User: The target is an alpha/beta hydrolase family protein from Actinomycetes: MLVGHSTGGYAVTAATACGLVEPAALCIVDGIVLDDRNASIAEHADVRTTEAADRLRTMFRYGWKADDDQMHAYVEQCVREAGGDWLNAGARPGLVEEVTRRSFMRCGHWWVRRPAIEEVATVTAVEPDAEVFPAVDVYARVTCPMTIVLAEDGFYASRRDEVRAVVDAVPGRRLIDISSNHNVPMTRPADLAAIILNLVRDRAATSTRNVD

The starting binder is a nanobody: QVQLQESGGGLVQAGGSLRLSCAASGGSISRYVLAWFRQAPGKAREFAAGIMGGGSFKDYEDSVKGRFTISRDNAKNTMYLQMNSLKPEDTAVYYCAARRLRGFFIMLLFFPMDYWGKGTQVTVSS

Where do they meet?

Model: The binder's CDR3 reaches target Tyr10, Val33, Val47 and Pro134, near acidic Asp35 and Glu43, while CDR2 lies against target Trp86, Asp153 and Phe155. Numbering runs sequentially along each chain, without an antibody scheme. All structures and effects on binding are computed from a model's view of the interface, not measured.

User: What does the step G54P/R99M/F111P do?

Model: Predicted affinity decreases. The binder's Phe111 originally rests against target Arg55, while its Gly54 and Arg99 only graze the target. The variant has no reliable pose, though the prolines may distort their loops.

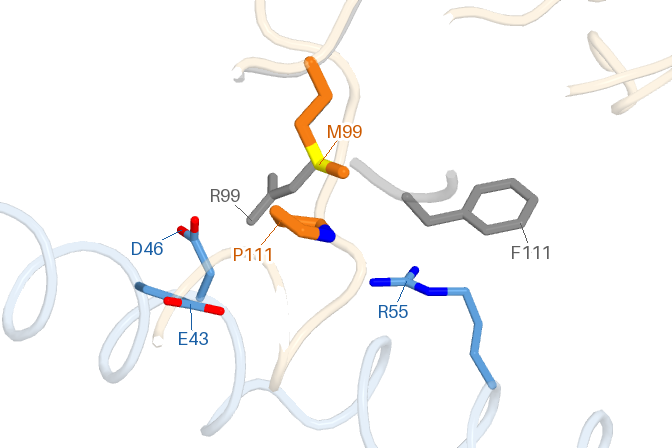
F111P and R99M overlaid on the earlier pose near target Glu43, Asp46 and Arg55, with old side chains gray, new ones orange and target residues blue. Throughout, dashed lines are the polar contacts of just the one model drawn; some don't hold up in repeat predictions, and the text doesn't count them.

User: And R99H/M107R?

Model: It lowers predicted affinity, leaving the pose uncertain. The binder's Met107 starts near target Leu56 and Phe60, an oily patch that probably suits a charged arginine poorly.

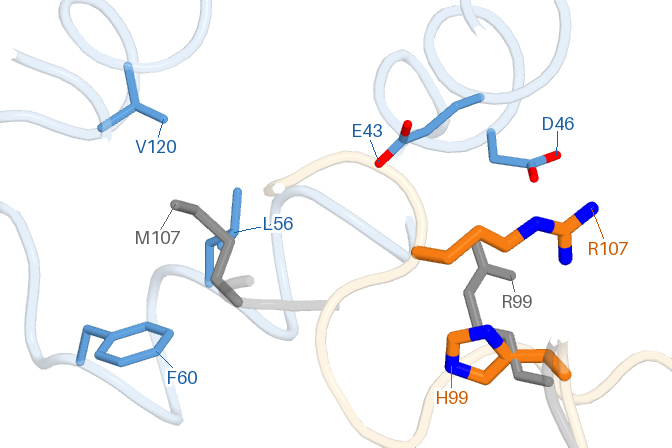
M107R and R99H overlaid on the earlier pose near target Glu43, Asp46, Leu56 and Phe60.

User: What about G54N/F104G/I106K?

Model: Predicted affinity falls, and the binder cannot be placed with confidence. Glycine removes the ring nestled among target Tyr10, Val33, Val123 and Pro134, and lysine puts a charge where the binder's Ile106 meets target Phe155. Both plausibly cost hydrophobic packing.

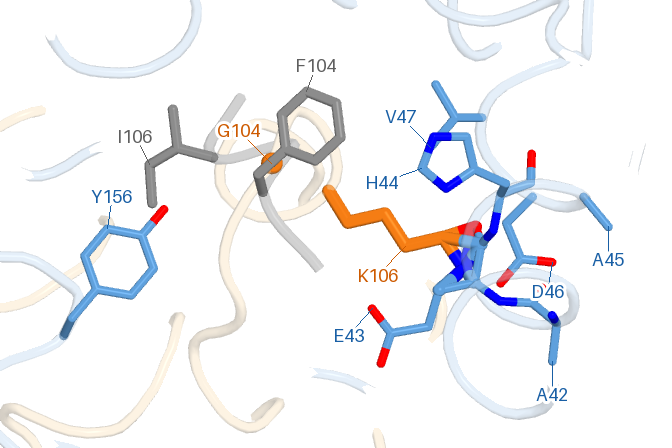
F104G and I106K, with target Glu43, His44, Val47 and Tyr156.

User: How does G55S/F57Y/F104L fare?

Model: Predicted affinity increases, so this becomes the parent sequence. The binder's new Ser55 meets target Asp153, and its neighbour Ser56 gains hydrogen bonds to that aspartate, which may anchor CDR2. Tyr57 keeps target Trp86, and Leu104 keeps target Tyr10, Val33 and Pro134, so an aromatic ring seems unnecessary at 104.

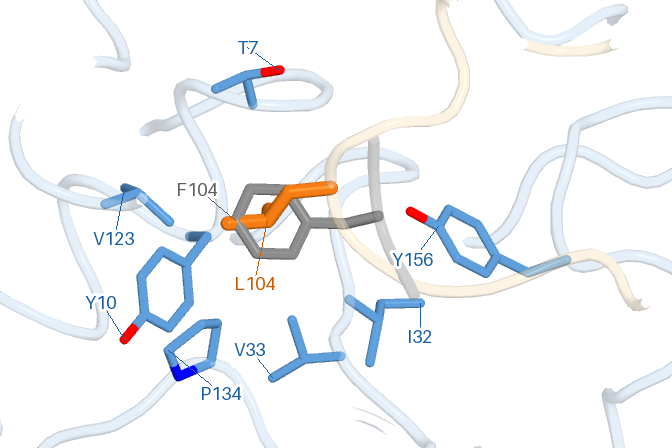
F104L among target Tyr10, Val33, Val123 and Pro134.

User: What happens with L101V/G103S/L104P?

Model: There is a decrease in predicted affinity, with no dependable pose. In the parent sequence, the Leu101 backbone hydrogen-bonds to target Arg159 and Leu104 occupies the hydrophobic pocket. Losing glycine and adding proline may prevent the loop from taking that shape.

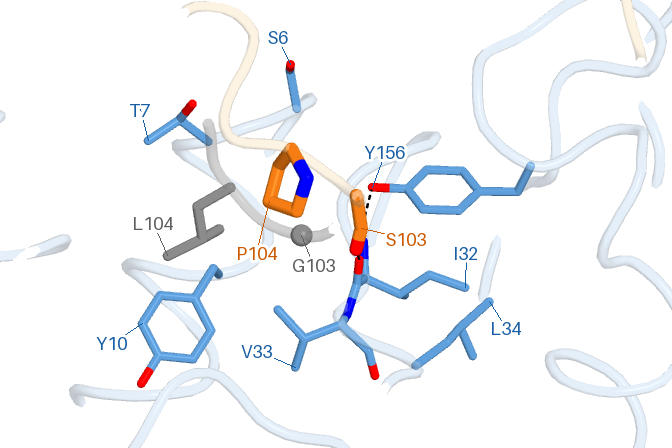
L104P and G103S, with target Thr7, Tyr10, Val33 and Tyr156.

User: And M52I/R99N/P112L?

Model: Predicted affinity increases greatly, and all three replacements carry forward. The binder's Ile52 keeps methionine's contact with target Phe155, Asn99 has no lasting partner, and Leu112 settles against target Asp46, which proline only brushes. Elsewhere, binder Phe105 gains target Thr7 and Leu56 while leaving His44. CDR3 may be seated better, but no single replacement can take the credit.

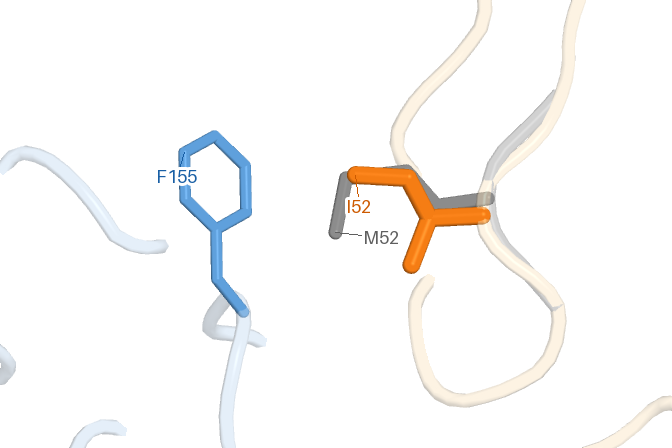
M52I beside target Phe155.

User: What does Y57F/I106P do?

Model: This step decreases predicted affinity. The binder's Tyr57 by now touches target Trp86, Leu87 and Phe155, and phenylalanine, lacking the hydroxyl, loses Leu87. Pro106 still meets target Phe155 but may constrain CDR3, where Leu108 loses target Arg55.

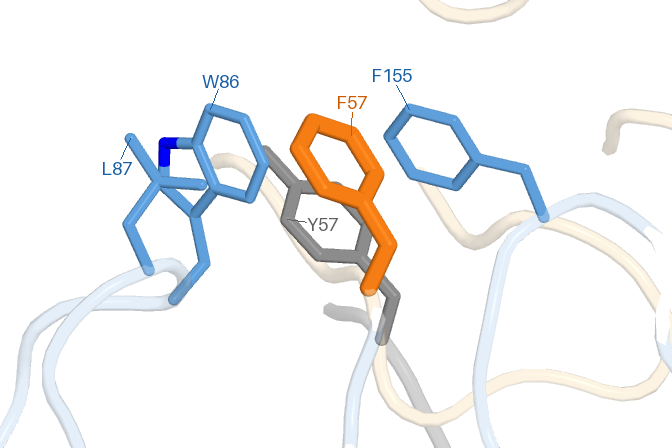
Y57F, with target Trp86, Leu87 and Phe155.

User: How about L101V/L104Y/M107A?

Model: Predicted affinity drops sharply. The binder's Val101 preserves the backbone bond, while Tyr104 gains hydrogen bonds to target Thr7 and His44 but leaves Tyr10. Ala107 keeps target Phe60 and gives up Met59 and Phe155, and binder Arg102 loses its salt bridge to target Asp46. The new bonds apparently cannot offset these losses.

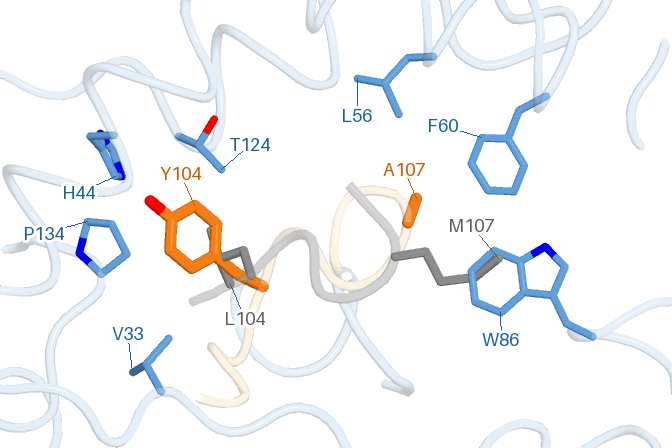
L104Y and M107A, with target Val33, His44, Phe60 and Pro134.

User: And S30D/D114T?

Model: Predicted affinity rises, making this the parent sequence. The binder's Asp30 keeps serine's backbone hydrogen bond to target Ser158, and position 114 has no stable partner before or after. The contacts do not explain the gain.

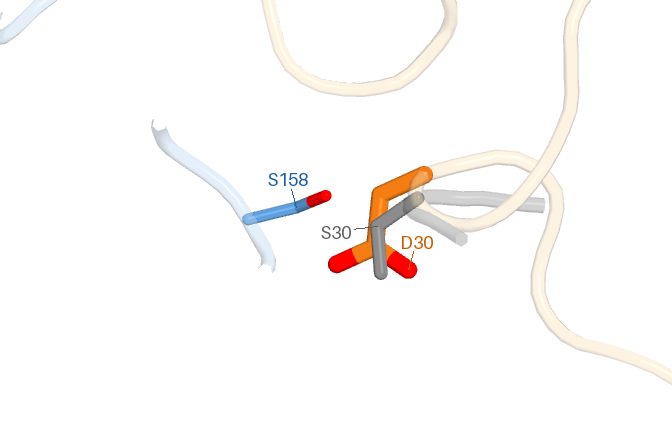
S30D beside target Ser158.

User: What comes of S55R/Y57R?

Model: A large decrease in predicted affinity follows. The binder's Arg55 forms a salt bridge with target Asp153, but Ser56 loses its hydrogen bonds to that residue. Arg57 holds target Trp86 while losing Leu87 and Phe155. An added charge pair seems a poor trade for those bonds and the aromatic packing.

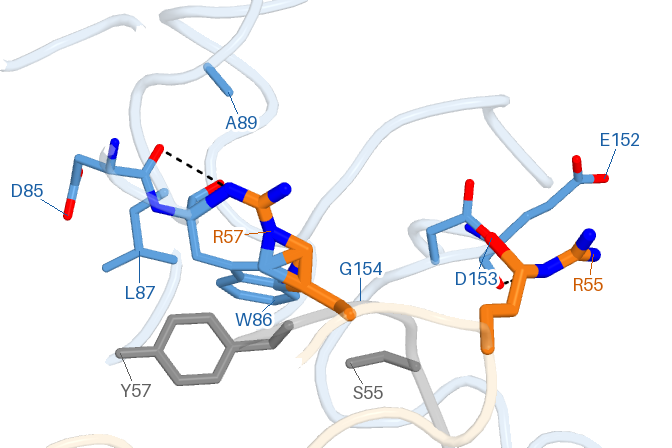
Y57R and S55R, with target Trp86, Leu87 and Asp153.

User: What about S55G/Y57G at the same positions?

Model: Predicted affinity again decreases steeply. The binder's Gly55 only skims target Asp153, and Gly57 retains none of tyrosine's contacts. Glycines probably also loosen the loop, and the changes reach CDR3, which loses salt bridges to target Asp35 and Asp46.

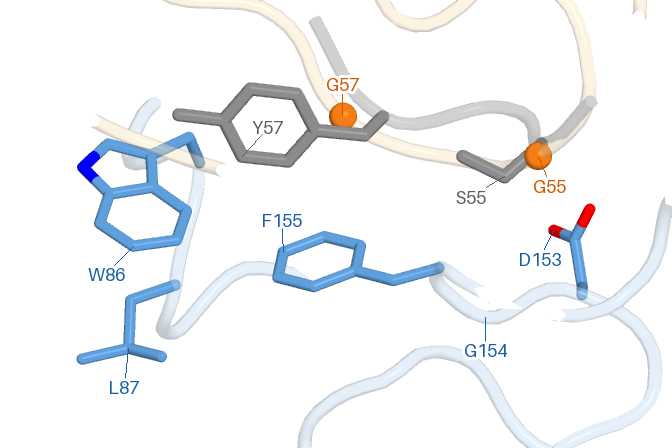
Y57G and S55G, with target Trp86, Leu87, Asp153 and Phe155.

User: How does S56Y/R100K/L108Y fare?

Model: It greatly reduces predicted affinity. The binder's Tyr56 leans on target Asp153 without serine's hydrogen bonds to Asp153 and Trp86. Lys100, though still positive, loses arginine's salt bridges to target Asp35 and Glu43. Tyr108 trades target Leu56 for Ala52. The lost polar contacts are a likely cause.

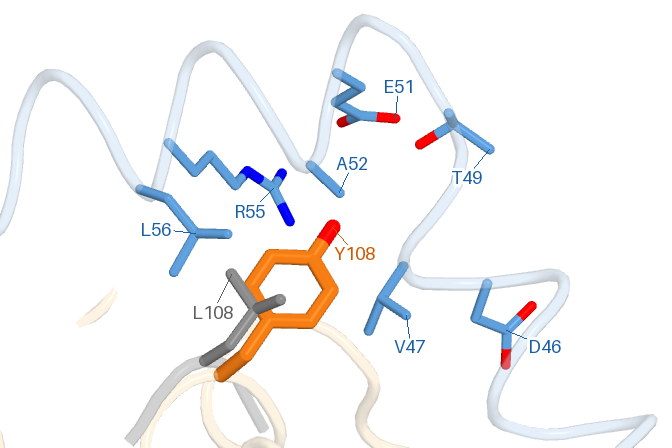
L108Y, with target Val47, Ala52, Arg55 and Leu56.

User: And R102K/I106L?

Model: Predicted affinity falls a long way, despite the similar side chains. The binder's Arg102 forms salt bridges with target Glu43 and Asp46, whereas lysine bridges only to Asp46, perhaps because it lacks arginine's broad charged group. Leu106 keeps target Phe155 and adds His182, but binder Phe105 loses target Thr7 and Leu56.

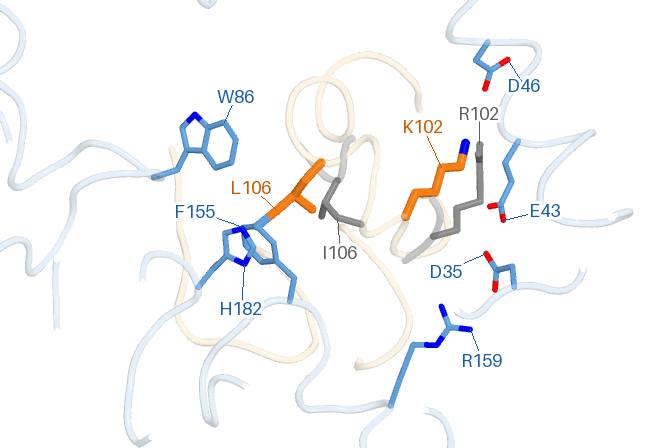
R102K and I106L, with target Glu43, Asp46, Phe155 and His182.

User: What does S56D/L104Y do?

Model: Predicted affinity decreases sharply, and no trustworthy pose emerges. Aspartate at binder position 56 may repel target Asp153, serine's bonding partner, and tyrosine may be too bulky or polar for Leu104's pocket.

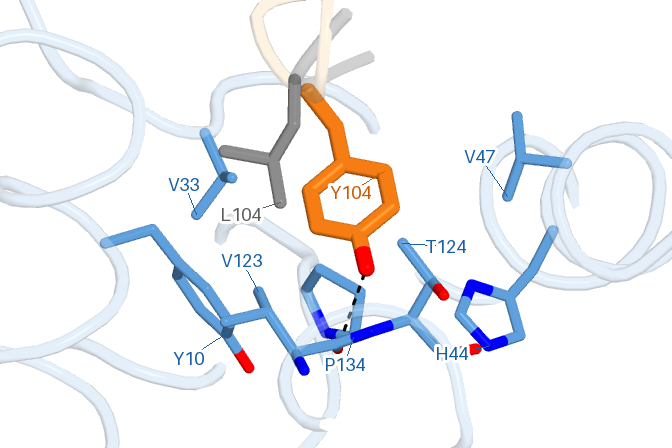
L104Y, with target Tyr10, Val33, His44 and Pro134.

User: What about Y57I/M107T/F111S?

Model: The decrease in predicted affinity is large, and the pose shifts. The binder's Ile57 leaves the target's Trp86 patch, Thr107 loses target Phe60, Leu87 and Phe155, and Ser111 loses target Arg55 and Met59. The smaller side chains probably cannot cover this largely hydrophobic surface.

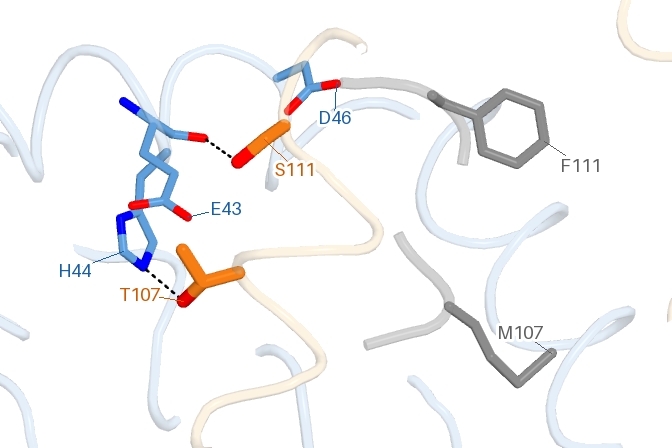
M107T and F111S, with the old binder overlaid on the new pose near target Glu43, His44 and Asp46.

User: And R31Y/S55N/Y57W?

Model: Predicted affinity goes down. The binder's Tyr31 touches target Ser158 in place of arginine's salt bridge to Glu162. Asn55 gains a hydrogen bond to the backbone of target Gly154, but Trp57 holds only target Trp86. Binder Arg100 and Arg102 also lose salt bridges, which may add to the cost.

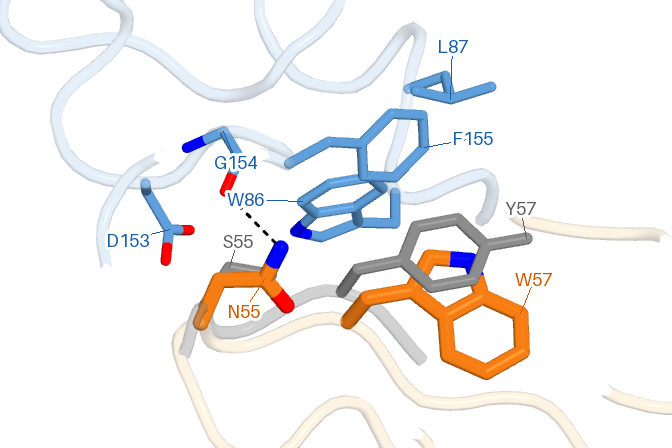
S55N and Y57W, with target Trp86, Asp153 and Gly154.

User: What happens with R31F/S56D/G103R?

Model: Predicted affinity decreases greatly, with a pose too uncertain to read. Phenylalanine cannot form binder Arg31's salt bridge, aspartate may again repel target Asp153, and arginine may crowd the spot where binder Gly103 skirts target Asp35 and Tyr156.

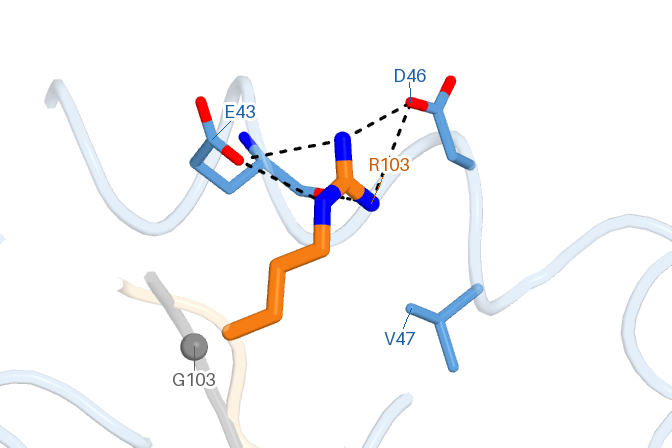
G103R, with target Glu43, Asp46 and Val47.

User: Which design is best overall?

Model: The one combining G55S/F57Y/F104L, M52I/R99N/P112L and S30D/D114T has a confidently modelled interface and far higher predicted affinity than the start.

Its sequence is: QVQLQESGGGLVQAGGSLRLSCAASGGSIDRYVLAWFRQAPGKAREFAAGIIGGSSYKDYEDSVKGRFTISRDNAKNTMYLQMNSLKPEDTAVYYCAANRLRGLFIMLLFFLMTYWGKGTQVTVSS

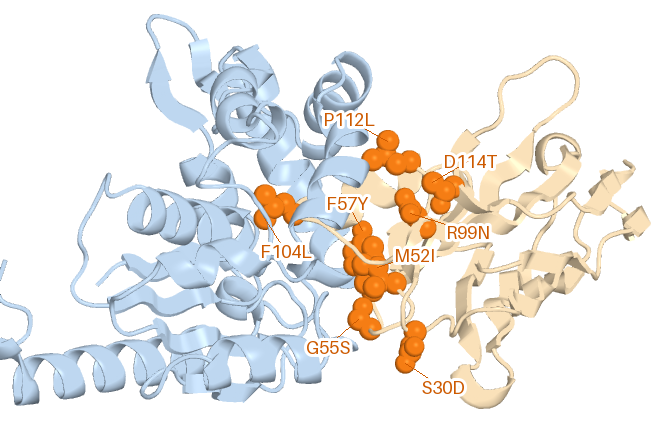
The final complex, with the target pale blue, the binder pale orange and side chains that differ from the start as orange spheres.

User: What does this target want from a binder?

Model: The predictions favor a hydrophobic CDR3 tip beside arginines, although every step combines replacements, so individual roles are inferred. Binder Leu104 fits against target Tyr10, Val33 and Pro134, with Phe105 packed nearby. Binder Ile52, Ile106 and Met107 gather around target Phe155, while Leu108 and Phe111 cover the area around target Arg55. Binder Arg100 and Arg102 pair with the target's acidic Asp35, Glu43 and Asp46.

In CDR2, they favor small polar serines at 55 and 56 beside target Asp153, and tyrosine at 57 across target Trp86, Leu87 and Phe155. They disfavor designs that shrink or charge the hydrophobic contacts at 57 and 107, swap the CDR3 arginines for lysine, put acid or bulk at 56, or place glycine, proline or tyrosine at 104.